# Nanobody design review: UPF0102 protein C812_01956

The target is UPF0102 protein C812_01956 from Paenibacillaceae: MSNLGINGQRGDRRKERGRKAEQAACEHLISQGYTILERNWRCRSGELDIIASKRDLLVIVEVRSRSQQAAAFGTPAESVNARKIKQVRDTAAVYLHRRGQSDANLRFDVIAVTFGYGDTIALEHILAAF

The starting nanobody, numbered sequentially along its chain: EVQLVESGGGLVQPGGSLRLSCAASDYISSDDAMGWYRQAPGKGREFVAAILSEGRTSYADSVKGRFTISRDNSKNTVYLQMNSLRAEDTAVYYCAALIFSPLSGAYWGQGTQVTVSS

In silico complex, binder last:
């Protein structure tokens, strides 16, 4: 069995889990009464996974995903390192500036998604995670 | 690129019914999310109802038991059946779609007025 075949298949599964995790996060937010304003918003500072609103609150949501197998090795999907936190905050500031909303009521959340067998998922929404 | 057109709004007496329709200009798969939001005069836009992947539905507490969301994928249309209407349901109702692939994005209609008045 070639290493290219195994590595390619693992890369495809990670991309598919990422797409499914973002969809699950969006559907969760919608079910909680949020409006999805943007997905995968990019600028030079970085990328914001989901930008949502509810009433006068603007929420930047970082989506973290992992397989159940990876979770068993003790890697928490909800953890966001300090470098990523800074990147997300800087990117959010650019987003707000471009919309003329630099004084918006802003919150940063994490949605952690863990995939099991088939399409079984567990989802945790951590409000004000950073 | 995806356009959403709402219809079915109007003036109705308290206790009455209306059915809102939202037609999409392009195919929207059963895996995409569609929903309704409303905005009353002087208030922010609020969630009303959504139909999600696998036909799952969600409703705001204020409309549970009175409103029913449904979709007809052969017509690219989502419906909101509104029963037992109250004065506080008066608002502009907006259709929304969140499309995951291939035309990924969030799309909004222009809104349809619902007025509940004696």
């Amino acid at each position: 069995m070639s290493n290219l075949g195994i590595n390619g298949q693992r890369g495809d599964r990670r991309k598919e889990r990422g797409r499914k995790a973002e969809q699950a996060a969006c559907e969760h937010l919608i079910s909680q009464g949020y409006t999805i304003l943007e997905r995968n918003w990019r600028c030079r500072s970085g990328e914001l996974d989901i930008i949502a609103s509810k009433r006068d609150l603007l929420v930047i949501v970082e989506v973290r995903s992992r397989s159940q197998q990876a979770a068993a090795f003790g890697t928490p999907a909800e953890s966001v390192n300090a470098r990523k936190i800074k990147q997300v905050r800087d990117t959010a500031a650019v987003y707000l500036h471009r919309r003329g909303q630099s004084d918006a009521n802003l919150r940063f959340d994490v949605i952690a998604v863990t995939f099991g067998y088939g399409d079984t998922i567990a989802l945790e929404h951590i409000l004000a995670a950073f | 690129e995806v356009q959403l057109v709402e219809s079915g709004g109007g003036l109705v007496q308290p206790g009455g019914s209306l059915r809102l329709s939202c037609a999409a200009s392009d195919y929207i798969s059963s895996d995409d999310a569609m929903g309704w939001y409303r905005q009353a005069p002087g208030k922010g836009r609020e969630f009303v109802a959504a139909i999600l992947s696998e036909g799952r539905t969600s409703y705001a507490d204020s409309v549970k038991g009175r409103f029913t969301i449904s979709r007809d994928n052969s017509k690219n249309t989502v419906y909101l059946q509104m029963n037992s209407l109250r004065a506080e349901d008066t608002a502009v109702y907006y259709c929304a779609a969140l499309i995951f692939s291939p035309l990924s994005g969030a799309y909004w209609g222009q809104g349809t007025q619902v007025t509940v008045s004696s």

All structures and binding outcomes here are computed predictions, not measurements.

## 1. Gly105 to Glu

Binder Gly105, in CDR3, only grazes Arg39 on a target strand. With Glu, predicted affinity falls sharply, and no reliable pose emerges. An acid might seem to suit arginine, but this spot may need glycine's small size or flexible backbone.

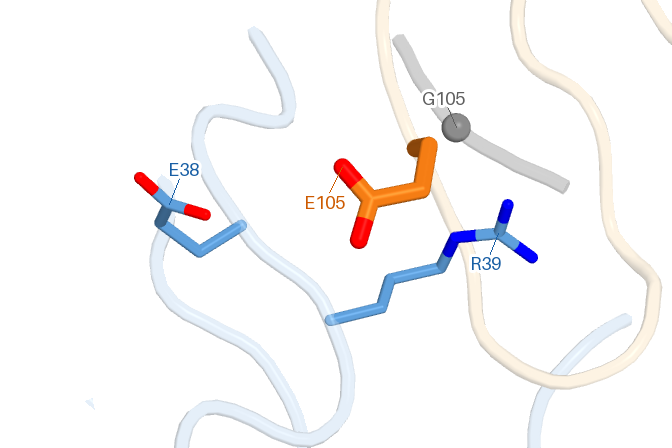
Gly105 to Glu, overlaid on the earlier pose near target Glu38 and Arg39, with the old side chain gray, the new one orange and target residues blue. Each close-up shows one of several predicted models, with close polar atoms joined by dashes; the text counts only contacts that most of the models share.

## 2. Phe100 to Pro

In CDR3, Phe100 rests against target helix residues Gln23, Cys26 and Glu27, and against Arg39. The predicted effect is strongly negative. The binder cannot be placed confidently, probably because proline loses the broad ring that spans helix and strand.

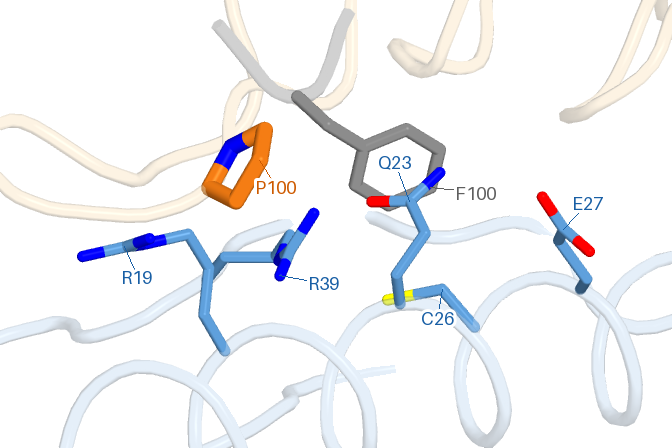
Phe100 to Pro, with target Gln23, Cys26, Glu27 and Arg39.

## 3. Ser104 to Asp

Ser104 of CDR3 makes only slight contact with target Arg39. Asp is computed to be highly unfavorable and leaves the pose uncertain. Again an acid near Arg39 fails to help, perhaps because burying charge here is costly.

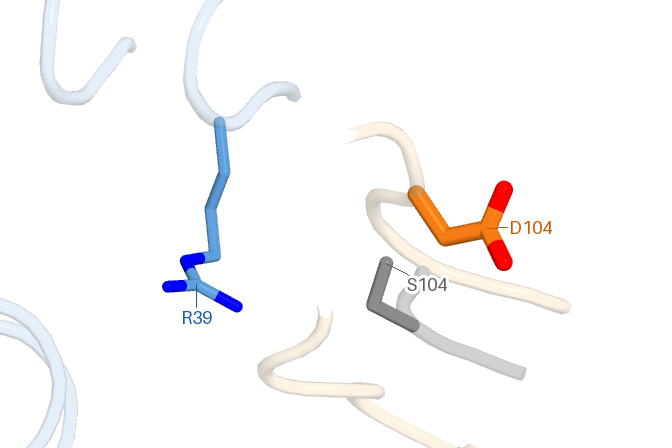
Ser104 to Asp beside target Arg39.

## 4. Phe100 to Tyr

This swap adds a hydroxyl to the ring lying between the target helix and Arg39. Predicted affinity drops steeply, with no dependable pose. The site may lack room or a hydrogen-bond partner for that hydroxyl.

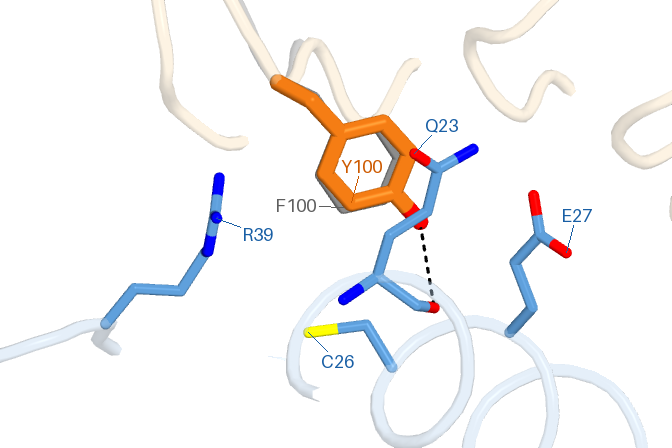
Phe100 to Tyr among target Gln23, Cys26, Glu27 and Arg39.

## 5. Phe100 to Arg and Ser104 to Lys

Positive charges replace both the ring on the target helix and the serine skimming target Arg39. The pair is computed to be very unfavorable, and no convincing complex forms. Lost packing or repulsion from Arg39 could be responsible, but the swaps cannot be judged separately.

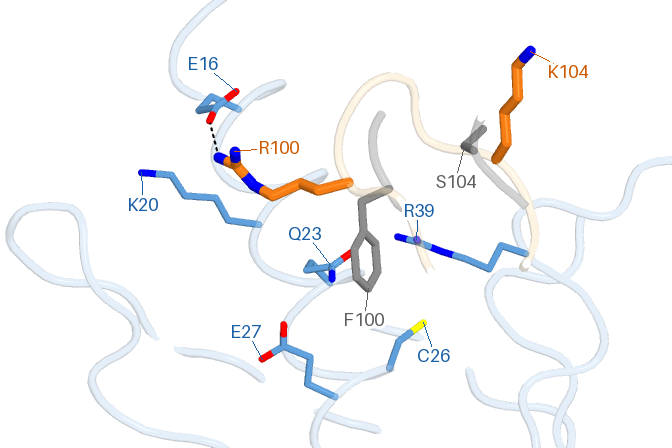
Phe100 to Arg and Ser104 to Lys, with target Gln23, Cys26, Glu27 and Arg39.

## 6. Leu52 to Asn

Leu52, in CDR2, lies against Glu27 and Ile30 of the target helix. The predicted effect is severely negative, leaving no trustworthy pose. A polar amide is probably a poor cover for the nonpolar Ile30.

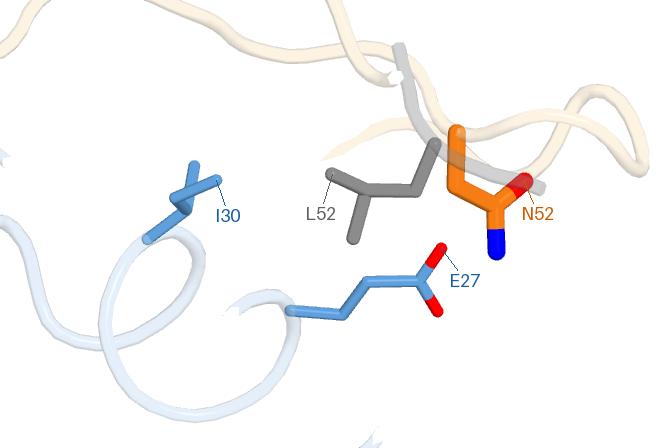
Leu52 to Asn, overlaid on the earlier pose near target Glu27 and Ile30.

## 7. Leu52 to Val

Valine keeps the side chain facing target Glu27 and Ile30 nonpolar, but shortens it. Predicted affinity falls a long way, and the pose is again unresolved. Hydrophobicity alone seems insufficient, so leucine's reach and shape likely matter.

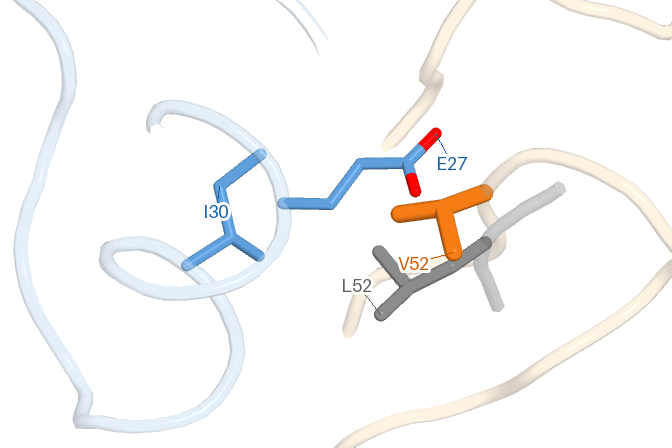
Leu52 to Val opposite target Glu27 and Ile30.

## 8. Leu98 to Ile and Ala106 to Val

In CDR3, Leu98 packs against target Cys26, Ile30, Ile36 and Arg39, while Ala106 just brushes Ile36. Predicted affinity rises, and this pair becomes the working design.

Ile98 keeps only the Ile30 contact, Val106 lightly touches target Ile36, Leu37 and Arg39, and binder framework residue Phe47 now reaches Ile30. The contacts do not clearly explain the gain. Beta-branched side chains may steady the loop, though neither swap can be credited alone.

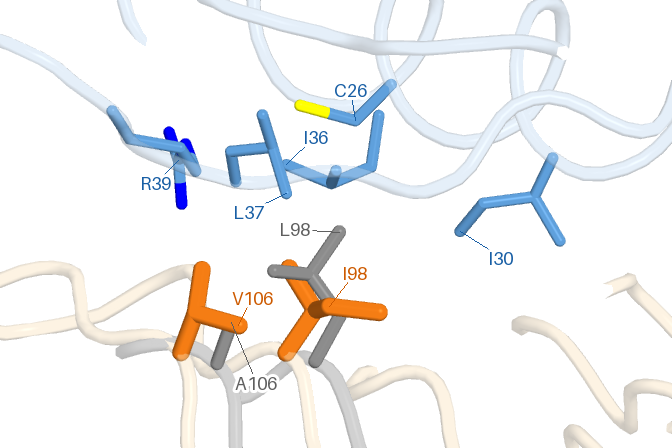
Leu98 to Ile and Ala106 to Val, with target Cys26, Ile30, Ile36, Leu37 and Arg39.

## 9. Ser53 to Gly and Phe100 to Leu

Ser53, in CDR2, hydrogen-bonds to target Glu27 through both backbone and side chain. Phe100 now lies on target Gln23, Cys26 and Arg39. Together the swaps have a large negative predicted effect, with no credible pose. Losing the hydroxyl, the aromatic ring or both could account for it.

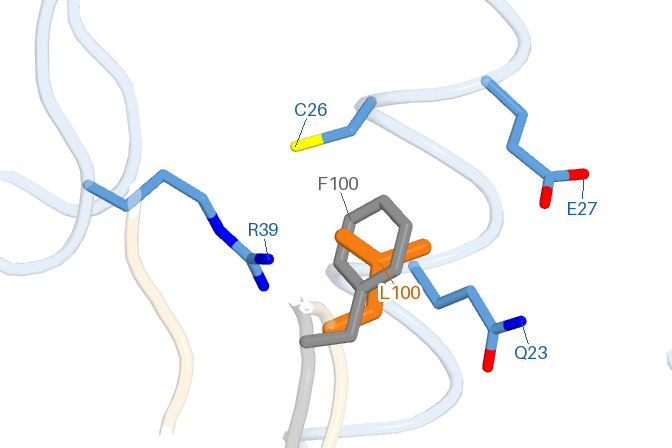
Phe100 to Leu, with target Gln23, Cys26, Glu27 and Arg39.

## 10. Ile99 to Leu

Ile99 of CDR3 engages target Arg39 through a backbone hydrogen bond. The swap is computed to be favorable and joins the working design. Leu99 preserves that bond, and binder Ser104 gains a hydrogen bond to Arg39. Since the side chain makes no target contact, the benefit probably comes through loop shape.

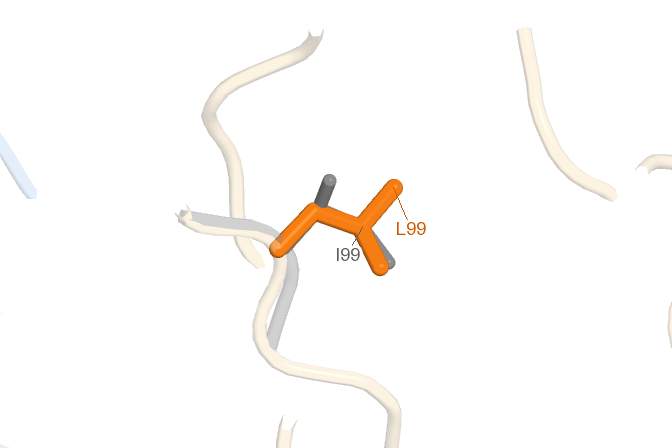
Ile99 to Leu, with no target residue near enough to be drawn.

## 11. Leu52 to Phe

A larger, aromatic side chain replaces the leucine on target Glu27 and Ile30. Predicted affinity falls, so Leu52 stays. Phe52 retains those contacts and adds target Ser31, but binder Ser53 loses its backbone hydrogen bond to Glu27. The extra bulk may nudge CDR2 out of position.

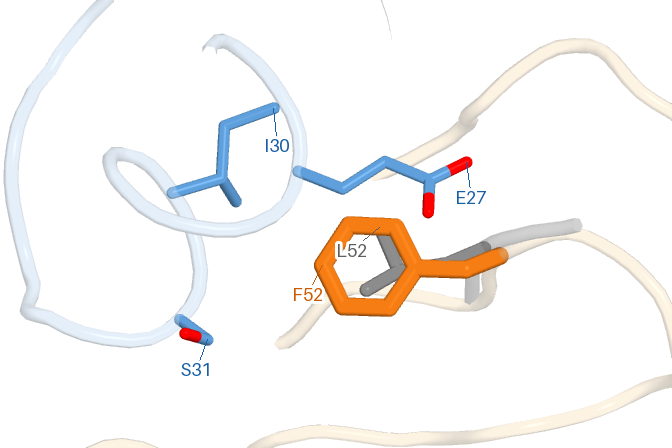
Leu52 to Phe against target Glu27, Ile30 and Ser31.

## 12. Leu52 to His and Phe100 to Glu

Leu52 covers target Glu27 and Ile30, and Phe100 covers target Gln23, Cys26 and Arg39. This combination is computed to be deeply unfavorable, without a reliable pose. Both swaps make nonpolar packing residues polar, and Glu100 may also be repelled by Glu27, but their individual costs are unknown.

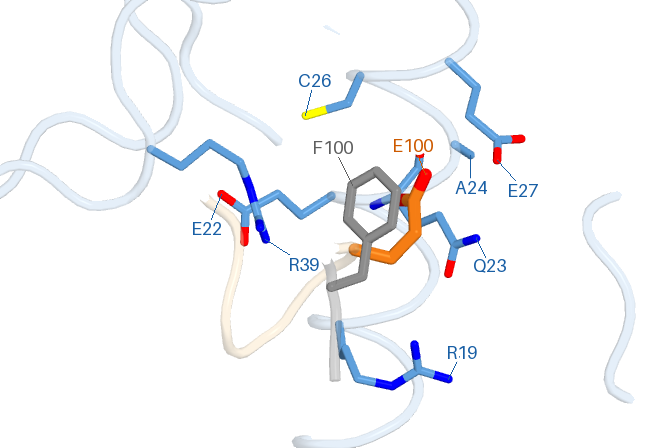
Phe100 to Glu, overlaid on the earlier pose near target Gln23, Cys26, Glu27 and Arg39.

## 13. Asp31 to Ser and Phe100 to Tyr

The backbone of Asp31, in CDR1, hydrogen-bonds to target Gln23, which Phe100 contacts along with Cys26 and Arg39. The predicted effect is strongly negative.

Binder Ser31 merely grazes target Gln23 and Glu27. Tyr100 keeps Gln23 and hydrogen-bonds to target Glu16, but leaves Cys26 and Arg39, and binder Ser104 also loses its bond to Arg39. The hydroxyl may draw the ring from its seat. Tyr100 alone fared badly in trial 4, so the cost of the Asp31 swap is unclear.

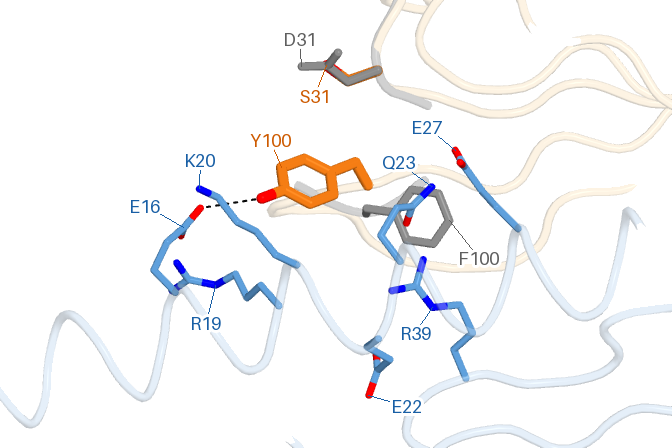
Phe100 to Tyr and Asp31 to Ser, with target Glu16, Gln23, Glu27 and Arg39.

## 14. Val106 to Gln

In the working design, Val106 sits against target Ile36 and Arg39. With Gln, predicted affinity rises, and the swap is carried forward.

Gln106 still packs against Ile36 and now hydrogen-bonds to Arg39. The backbone of binder Gly105 also bonds to Arg39, and Phe100 regains contact with target Glu27. Glutamine likely suits this mixed surface because its methylenes can cover isoleucine while its neutral amide offers a polar partner.

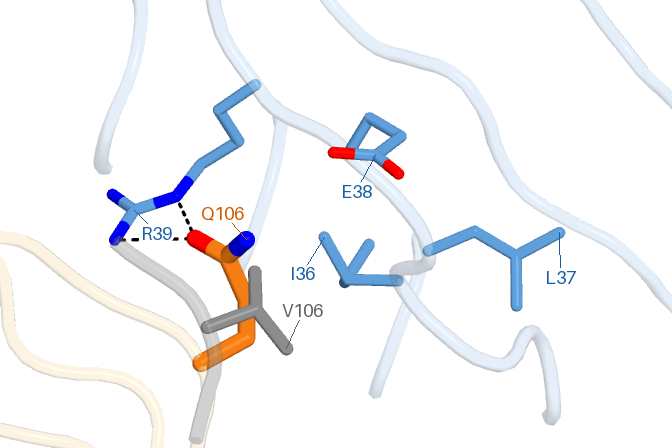
Val106 to Gln beside target Ile36, Leu37, Glu38 and Arg39.

## 15. Leu99 to Ile and Phe100 to Val

Leu99 bonds to target Arg39 through its backbone, and Phe100 spans target Gln23, Cys26, Glu27 and Arg39. Predicted affinity plunges, no confident placement is found, and the working design stands. The first swap undoes the gain of trial 10. Since earlier designs docked with Ile99, the small Val100 is the likelier cause of the lost pose, though it is not tested alone.

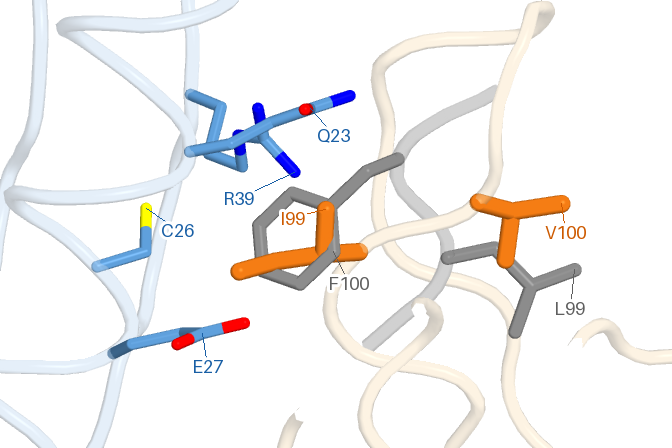
Phe100 to Val and Leu99 to Ile, with target Gln23, Cys26, Glu27 and Arg39.

## The resulting design

The best design comes from trial 14 and differs from the start by Leu98 to Ile, Ile99 to Leu and Ala106 to Gln. It is predicted to bind far better than the start, with moderate confidence in the modelled interface.

Final sequence: EVQLVESGGGLVQPGGSLRLSCAASDYISSDDAMGWYRQAPGKGREFVAAILSEGRTSYADSVKGRFTISRDNSKNTVYLQMNSLRAEDTAVYYCAAILFSPLSGQYWGQGTQVTVSS

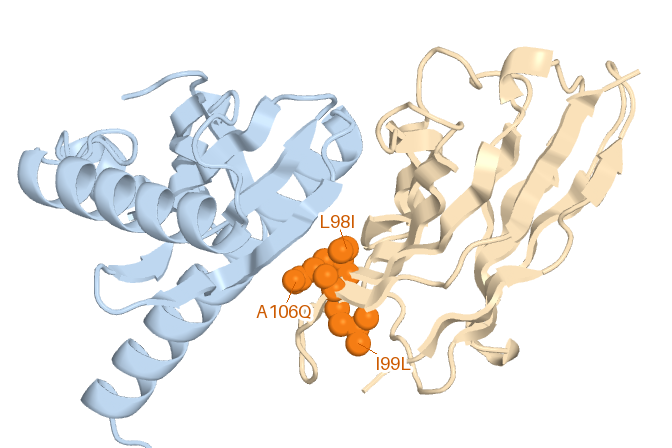
The final complex, with the target pale blue, the binder pale orange and side chains that differ from the start as orange spheres.

## What this target wants

On the target helix, the predictions favor phenylalanine at binder position 100 and leucine at 52, with Ile98 also covering target Ile30. Target Glu27 is held by hydrogen bonds from binder Ser53 and a salt bridge from Arg56, while binder Asp31 and Ser58 bond to target Gln23 and Ser31, respectively. Framework residues Tyr37, Phe47 and Trp108 meet the target from Gly33 to Thr35, though none was varied.

Around target Arg39, the predictions favor neutral hydrogen-bond partners: the backbones of binder Leu99 and Gly105, plus Ser104 and Gln106. They argue against acids at 104 or 105, against shorter, bulkier or polar residues at 52, and against every replacement tried for Phe100, even tyrosine, although several were tested only in pairs.